Substitutions in a nanobody designed against a RelE/StbE-family toxin

The target was an addiction module toxin of the RelE/StbE family from Ligilactobacillus salivarius, possibly one domain of the full protein. The site combined a β-strand with neighboring helices and loops, where hydrophobic side chains lay among charged ones.

Target sequence: MEEYKVIIGREYIQDYEDLELYLANSSMYESNRKKILDLIDRDLDRLKTSPYIGARLDSRISIPNDYRYLVSGDYLQFYKISNNVVKVYRLVYAKSDYLTTLRL

Starting nanobody (VHH) sequence: EVQLVESGGGLVQPGGSLRLSCAASGFTEYKGIIGWFRQAPGQEREFVAWIASFRSITYYSDSAKGRFTISRDNAKNTVYLQMNSLKPEDTGVYFCAKDDDGDGDPEGFDSWGQGTQVTVSS

All structures and binding changes described here were computed by a structure prediction model, and none was measured. Residues are numbered sequentially along each chain, without an antibody numbering scheme.

The starting nanobody engaged mainly through CDR2. Its Phe54 sat against target Ile8, Tyr12, Ile13 and Tyr16, while its Trp50, Ile57 and Tyr59 covered the target strand at Lys5, Ile7 and Ile8. Binder Arg55 paired with target Asp41 and Asp45, and binder Thr58 hydrogen-bonded to target Lys48. From CDR3, Asp100 made a backbone hydrogen bond with target Arg10.

Round 1 changed binder arginine 55 to lysine, which was predicted to stabilize the complex. Arginine had formed salt bridges with both target aspartates. Lysine kept only the one to Asp41, but also lay against target Tyr16 and hydrogen-bonded to it. The smaller cationic group may have fitted better between the acid and the aromatic ring. This variant became the running best.

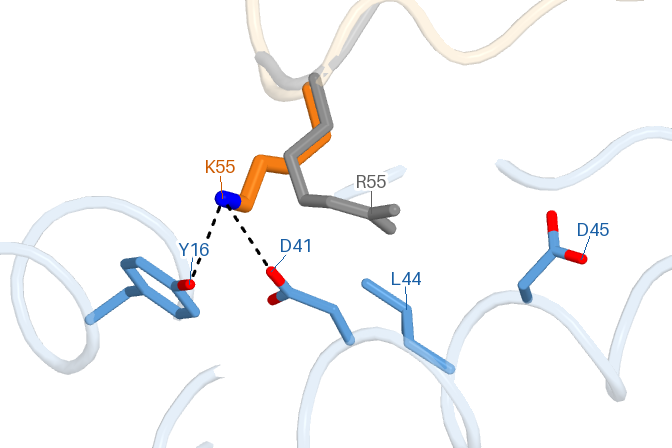
Arginine 55 to lysine, with the old side chain in gray, the new one in orange, and target Tyr16, Asp41, Leu44 and Asp45 in blue. Throughout, dashed lines are the polar contacts of just the one model drawn; the text counts only contacts that most of the models share.

In round 2, tyrosine 30 to lysine and proline 106 to glutamate were together computed to be favorable. Neither original residue had a persistent target contact. The new Lys30 in CDR1 grazed target Glu17, a complementary charge, while Glu106 in CDR3 remained unengaged. Elsewhere, binder Asp105 gained a salt bridge to target Lys5, and binder Lys31 came close to the like-charged target Arg10. Removing the proline may have let CDR3 adjust, but the two effects could not be separated. Both substitutions were carried forward.

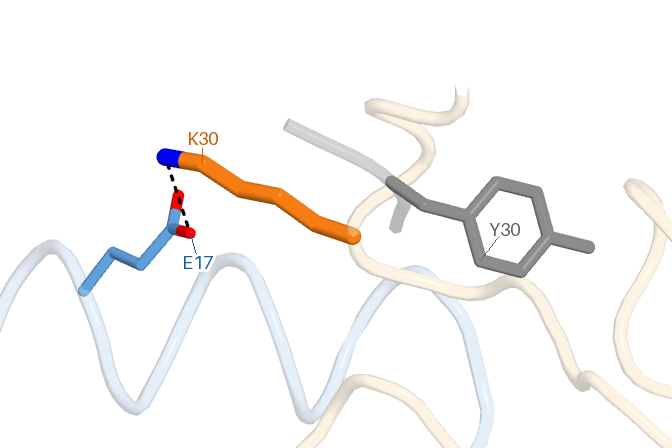
Tyrosine 30 to lysine near target Glu17, with the old binder superimposed on the new pose.

Round 3 combined lysine 31 to serine, phenylalanine 54 to proline and tyrosine 59 to glycine. The set was predicted to destabilize the complex greatly and was discarded. The variant could not be placed reliably, leaving only the earlier contacts to interpret. Binder Phe54 had covered the hydrophobic patch, and Tyr59 had rested on target Tyr4 and Lys5 while hydrogen-bonding to Asn84. Losing both rings plausibly removed much of the packing.

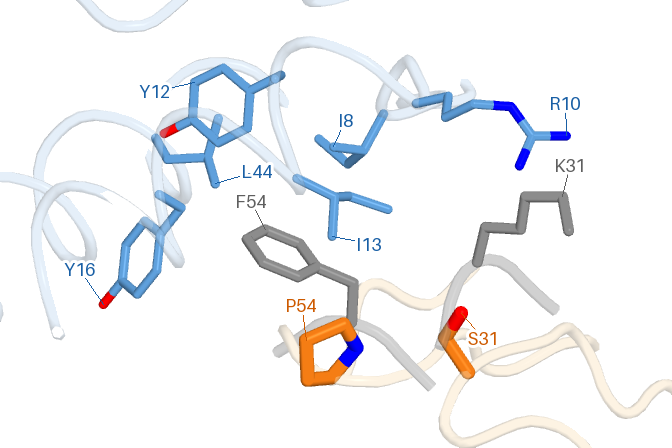
Phenylalanine 54 to proline and lysine 31 to serine, overlaid on the earlier pose with target Ile8, Arg10, Tyr12, Ile13 and Tyr16.

Round 4 introduced lysine 31 to glutamate, phenylalanine 54 to aspartate, lysine 55 to phenylalanine and tyrosine 59 to phenylalanine. This was computed to be highly unfavorable, gave no dependable pose and was not kept. In the earlier geometry, it would have put a charge on the hydrophobic patch, broken the salt bridge to target Asp41 and removed the hydroxyl available to target Asn84. Those costs may have outweighed any attraction between binder Glu31 and target Arg10.

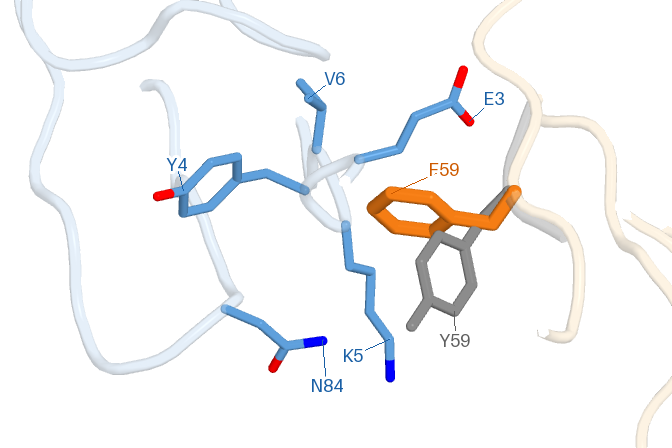
Tyrosine 59 to phenylalanine, overlaid on the earlier pose with target Tyr4, Lys5 and Asn84.

Lysine 31 to threonine, isoleucine 57 to glutamate and tyrosine 59 to tryptophan followed in round 5 and were predicted to destabilize the complex severely. The binding geometry was uncertain. Glutamate may have been poorly accommodated where binder Ile57 had met target Ile8, and tryptophan may not have reproduced the fit of Tyr59. The running best was unchanged.

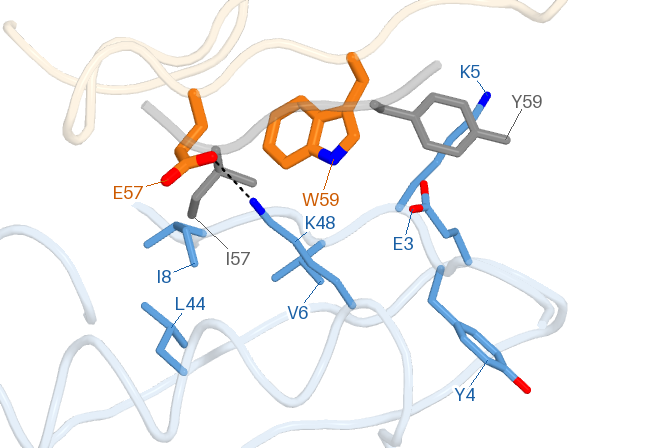
Tyrosine 59 to tryptophan and isoleucine 57 to glutamate, with target Tyr4, Lys5, Val6, Ile8 and Lys48.

Round 6 made a single substitution in CDR3, glycine 104 to tryptophan, which was computed to be strongly unfavorable. Glycine had only brushed target Lys5 and Ile7, yet its replacement left no reliable pose. The position probably lacked room for a large ring or needed a backbone conformation that favors glycine. Gly104 was retained.

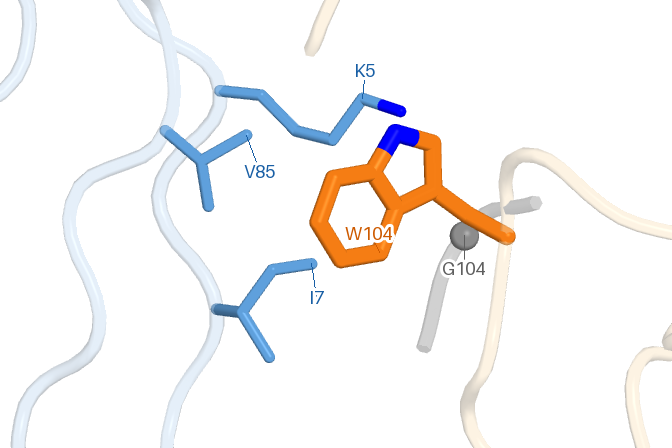
Glycine 104 to tryptophan, overlaid on the earlier pose with target Lys5, Ile7 and Val85.

Round 7 brought threonine 28 to isoleucine, serine 56 to aspartate, isoleucine 57 to asparagine and glycine 108 to serine. Together they were predicted to stabilize the complex, and all four entered the running best. Among these positions, only 57 contacted the target consistently. Its nonpolar contact with target Ile8 gave way to hydrogen bonds with the target's Val6 backbone and Lys48. An amide suits the exposed backbone of a strand, making Asn57 a plausible contributor, although it was not tested alone.

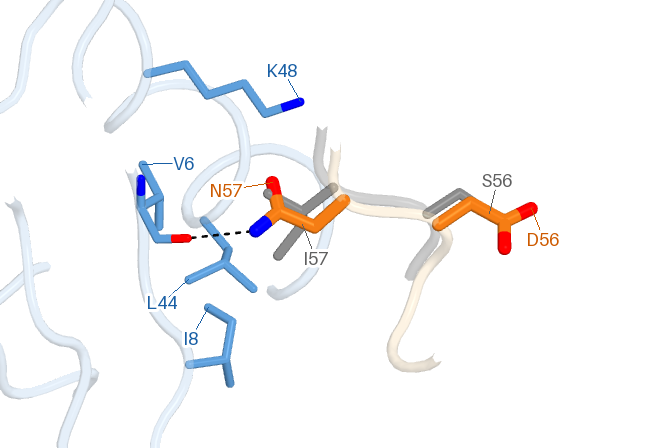
Isoleucine 57 to asparagine and serine 56 to aspartate, with target Val6, Ile8, Leu44 and Lys48.

In round 8, glutamate 29 to aspartate was computed to be neutral. Neither acid made a lasting target contact from this CDR1 position, so shortening the side chain apparently mattered little. The substitution was not adopted.

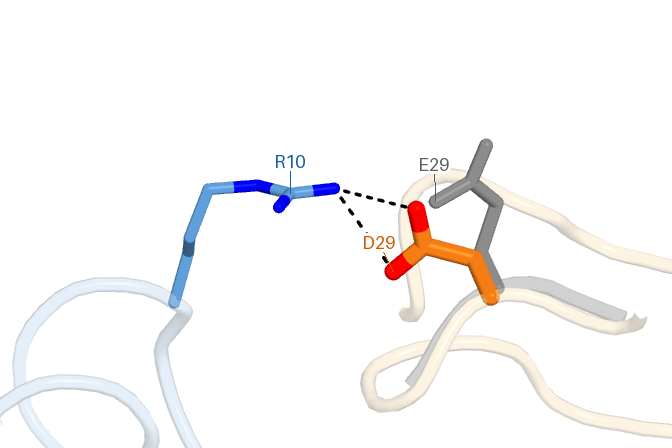
Glutamate 29 to aspartate, with target Arg10.

Aspartate 105 to glutamate, in round 9, left the predicted stability about the same. Both residues formed a salt bridge with target Lys5, suggesting that the flexible lysine could accommodate either length. The running best kept Asp105.

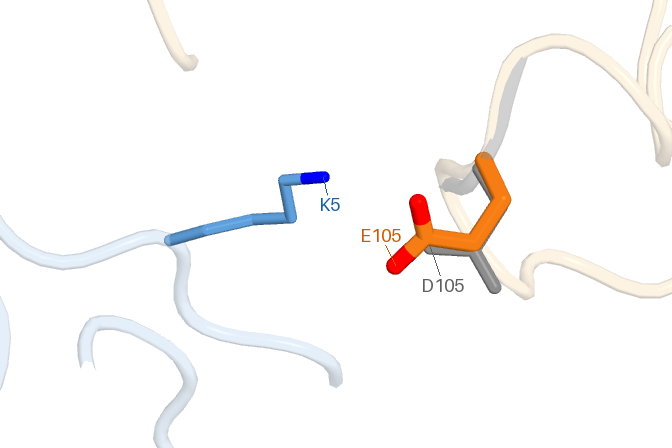
Aspartate 105 to glutamate, with target Lys5.

Round 10 combined threonine 58 to aspartate, tyrosine 59 to methionine and aspartate 101 to alanine, and was computed to be highly unfavorable. Binder Thr58 had by then only skimmed target Lys48, whereas Asp58 made a salt bridge and a backbone hydrogen bond with it. However, Met59 kept only the contact with target Lys5, losing Tyr4 and Asn84, and binder Ala101 lost the aspartate's marginal contact with target Arg10. These losses seemed to dominate, and the set was dropped.

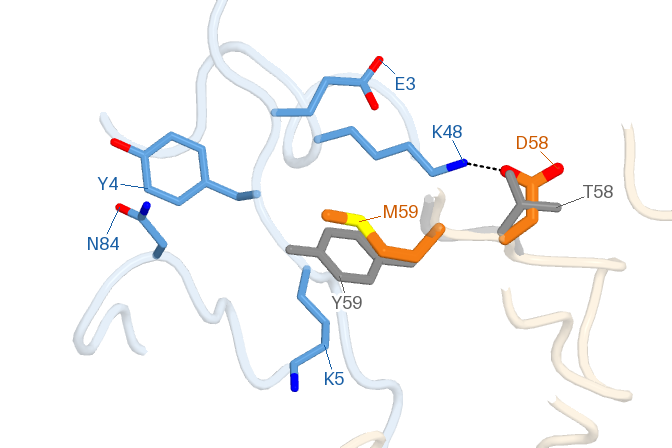
Tyrosine 59 to methionine and threonine 58 to aspartate, with target Tyr4, Lys5, Lys48 and Asn84.

Round 11 tested threonine 58 to aspartate alone, with essentially no predicted effect on stability. The same bonds to target Lys48 appeared, perhaps offset by the cost of drawing charged groups out of water. This pointed to binder position 59, position 101 or both as the source of the previous round's loss. Thr58 stayed in the running best.

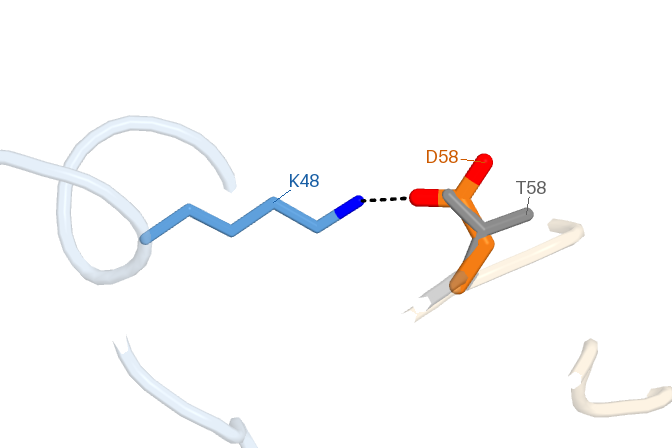
Threonine 58 to aspartate, with target Lys48.

In round 12, lysine 55 to histidine, aspartate 101 to phenylalanine and glycine 104 to glutamate were predicted to destabilize the complex greatly. No trustworthy pose emerged, and none of them was kept. A mostly uncharged histidine would be a poor partner for target Asp41, and phenylalanine removed an acid near target Arg10. Binder Gly104 had by now made a backbone hydrogen bond with target Lys5, which an added side chain may have disturbed.

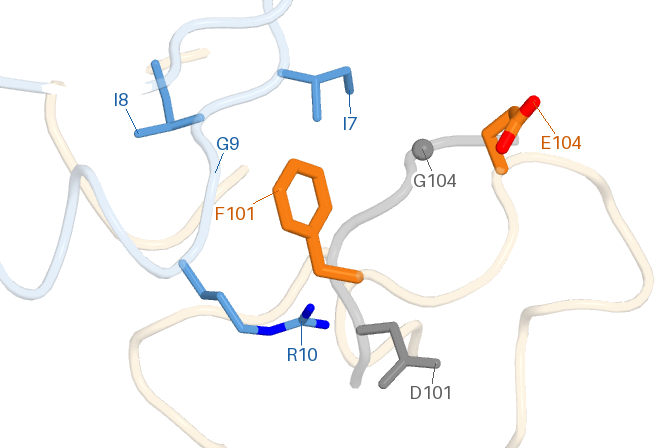
Aspartate 101 to phenylalanine and glycine 104 to glutamate, overlaid on the earlier pose with target Ile7, Ile8, Gly9 and Arg10.

Round 13 joined lysine 31 to leucine, threonine 58 to aspartate and aspartate 101 to glutamate. The combination was computed to be favorable and became the running best. Binder Leu31 preserved the packing against target Arg10 without lysine's positive charge, and the longer Glu101 reached the same arginine to form a salt bridge. Binder Asp58 again paired with target Lys48. Because that substitution had been neutral alone, the gain probably arose around Arg10, although the shares of Leu31 and Glu101 were unresolved.

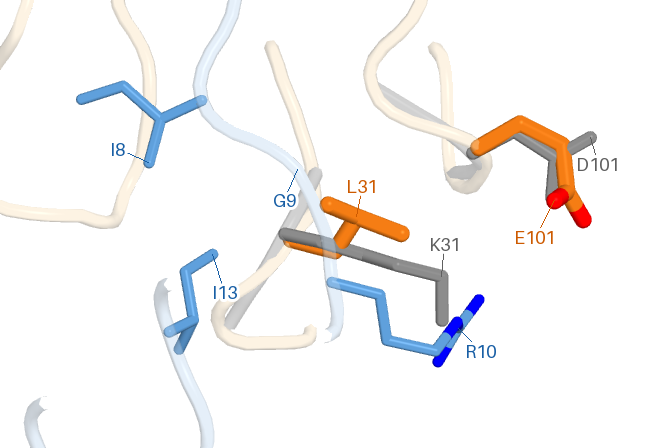
Lysine 31 to leucine and aspartate 101 to glutamate, with target Ile8, Gly9, Arg10 and Ile13.

Asparagine 57 to tyrosine, aspartate 58 to glutamine and tyrosine 59 to aspartate made up round 14, which was predicted to destabilize the complex severely. The variant had no well-defined placement and was set aside. The three original residues had bonded to the target's Val6 backbone, Lys48 and Asn84, respectively, so replacing them together likely disrupted the fit of CDR2 along the strand.

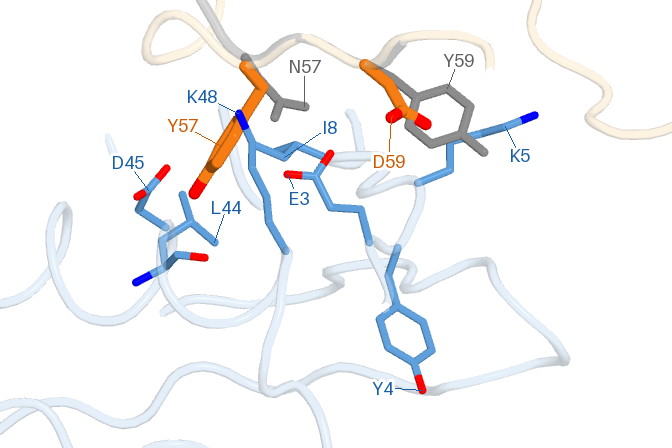
Asparagine 57 to tyrosine and tyrosine 59 to aspartate, overlaid on the earlier pose with target Tyr4, Lys5, Ile8 and Lys48.

Round 15 repeated glutamate 29 to aspartate in the newer background, where it was computed to make little difference. Unlike the unengaged glutamate, Asp29 now formed a salt bridge with target Arg10, and binder Leu31 gained contact with target Gly9. The contacts did not explain the lack of benefit. Glu29 was retained.

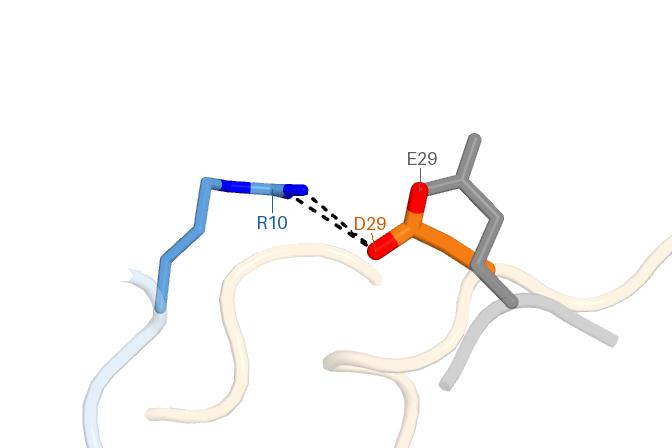
Glutamate 29 to aspartate, shown beside target Arg10.

In round 16, lysine 55 to arginine and aspartate 58 to threonine restored two starting residues and were computed to be unfavorable. Arg55 still touched target Tyr16 and paired with target Asp41, but lacked the hydrogen bond to Tyr16. Binder Thr58 hydrogen-bonded to target Lys48 without a salt bridge. Rounds 1 and 11 suggested that position 55 accounted for more of the loss. Neither reversion was kept.

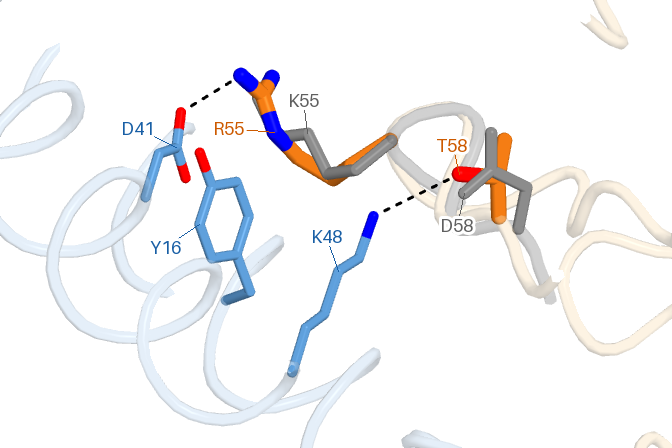
Lysine 55 to arginine and aspartate 58 to threonine, with target Tyr16, Asp41 and Lys48.

The best design overall came from round 13 and also carried the substitutions of rounds 1, 2 and 7. Its interface was modelled with confidence and was computed to be far more favorable than the starting one.

Final nanobody sequence: EVQLVESGGGLVQPGGSLRLSCAASGFIEKLGIIGWFRQAPGQEREFVAWIASFKDNDYYSDSAKGRFTISRDNAKNTVYLQMNSLKPEDTGVYFCAKDDEGDGDEESFDSWGQGTQVTVSS

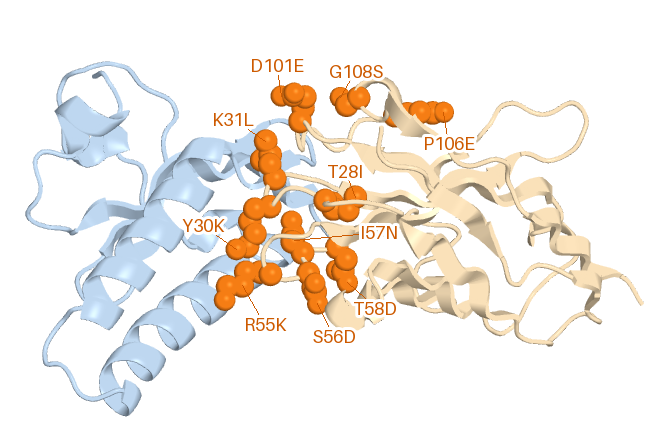
The final complex, with the target in pale blue, the binder in pale orange and side chains that differ from the start as orange spheres.

Against this target, the predictions favored an aromatic core in CDR2: Trp50 on target Lys5 and Ile7, Phe54 on the patch of target Ile8, Tyr12, Ile13 and Tyr16, and Tyr59 against target Tyr4, Lys5 and Asn84. Every variant lacking Phe54 or Tyr59 was computed to be much less favorable, though each carried other substitutions, and Trp50 was never varied. Beside this core, the preferred binder had lysine rather than arginine at 55, linking target Tyr16 and Asp41, and a small amide at 57 for the target's Val6 backbone.

Around the rim, the predictions favored designs with complementary charges: binder Lys30 at target Glu17, Glu101 and an uncharged Leu31 at target Arg10, and either acid at binder position 105 for target Lys5. Extra salt bridges from binder positions 29 and 58 brought no computed gain on their own. The predictions argued against adding bulk at binder Gly104, replacing the aromatics at 54 and 59, or giving up the positive charge at 55.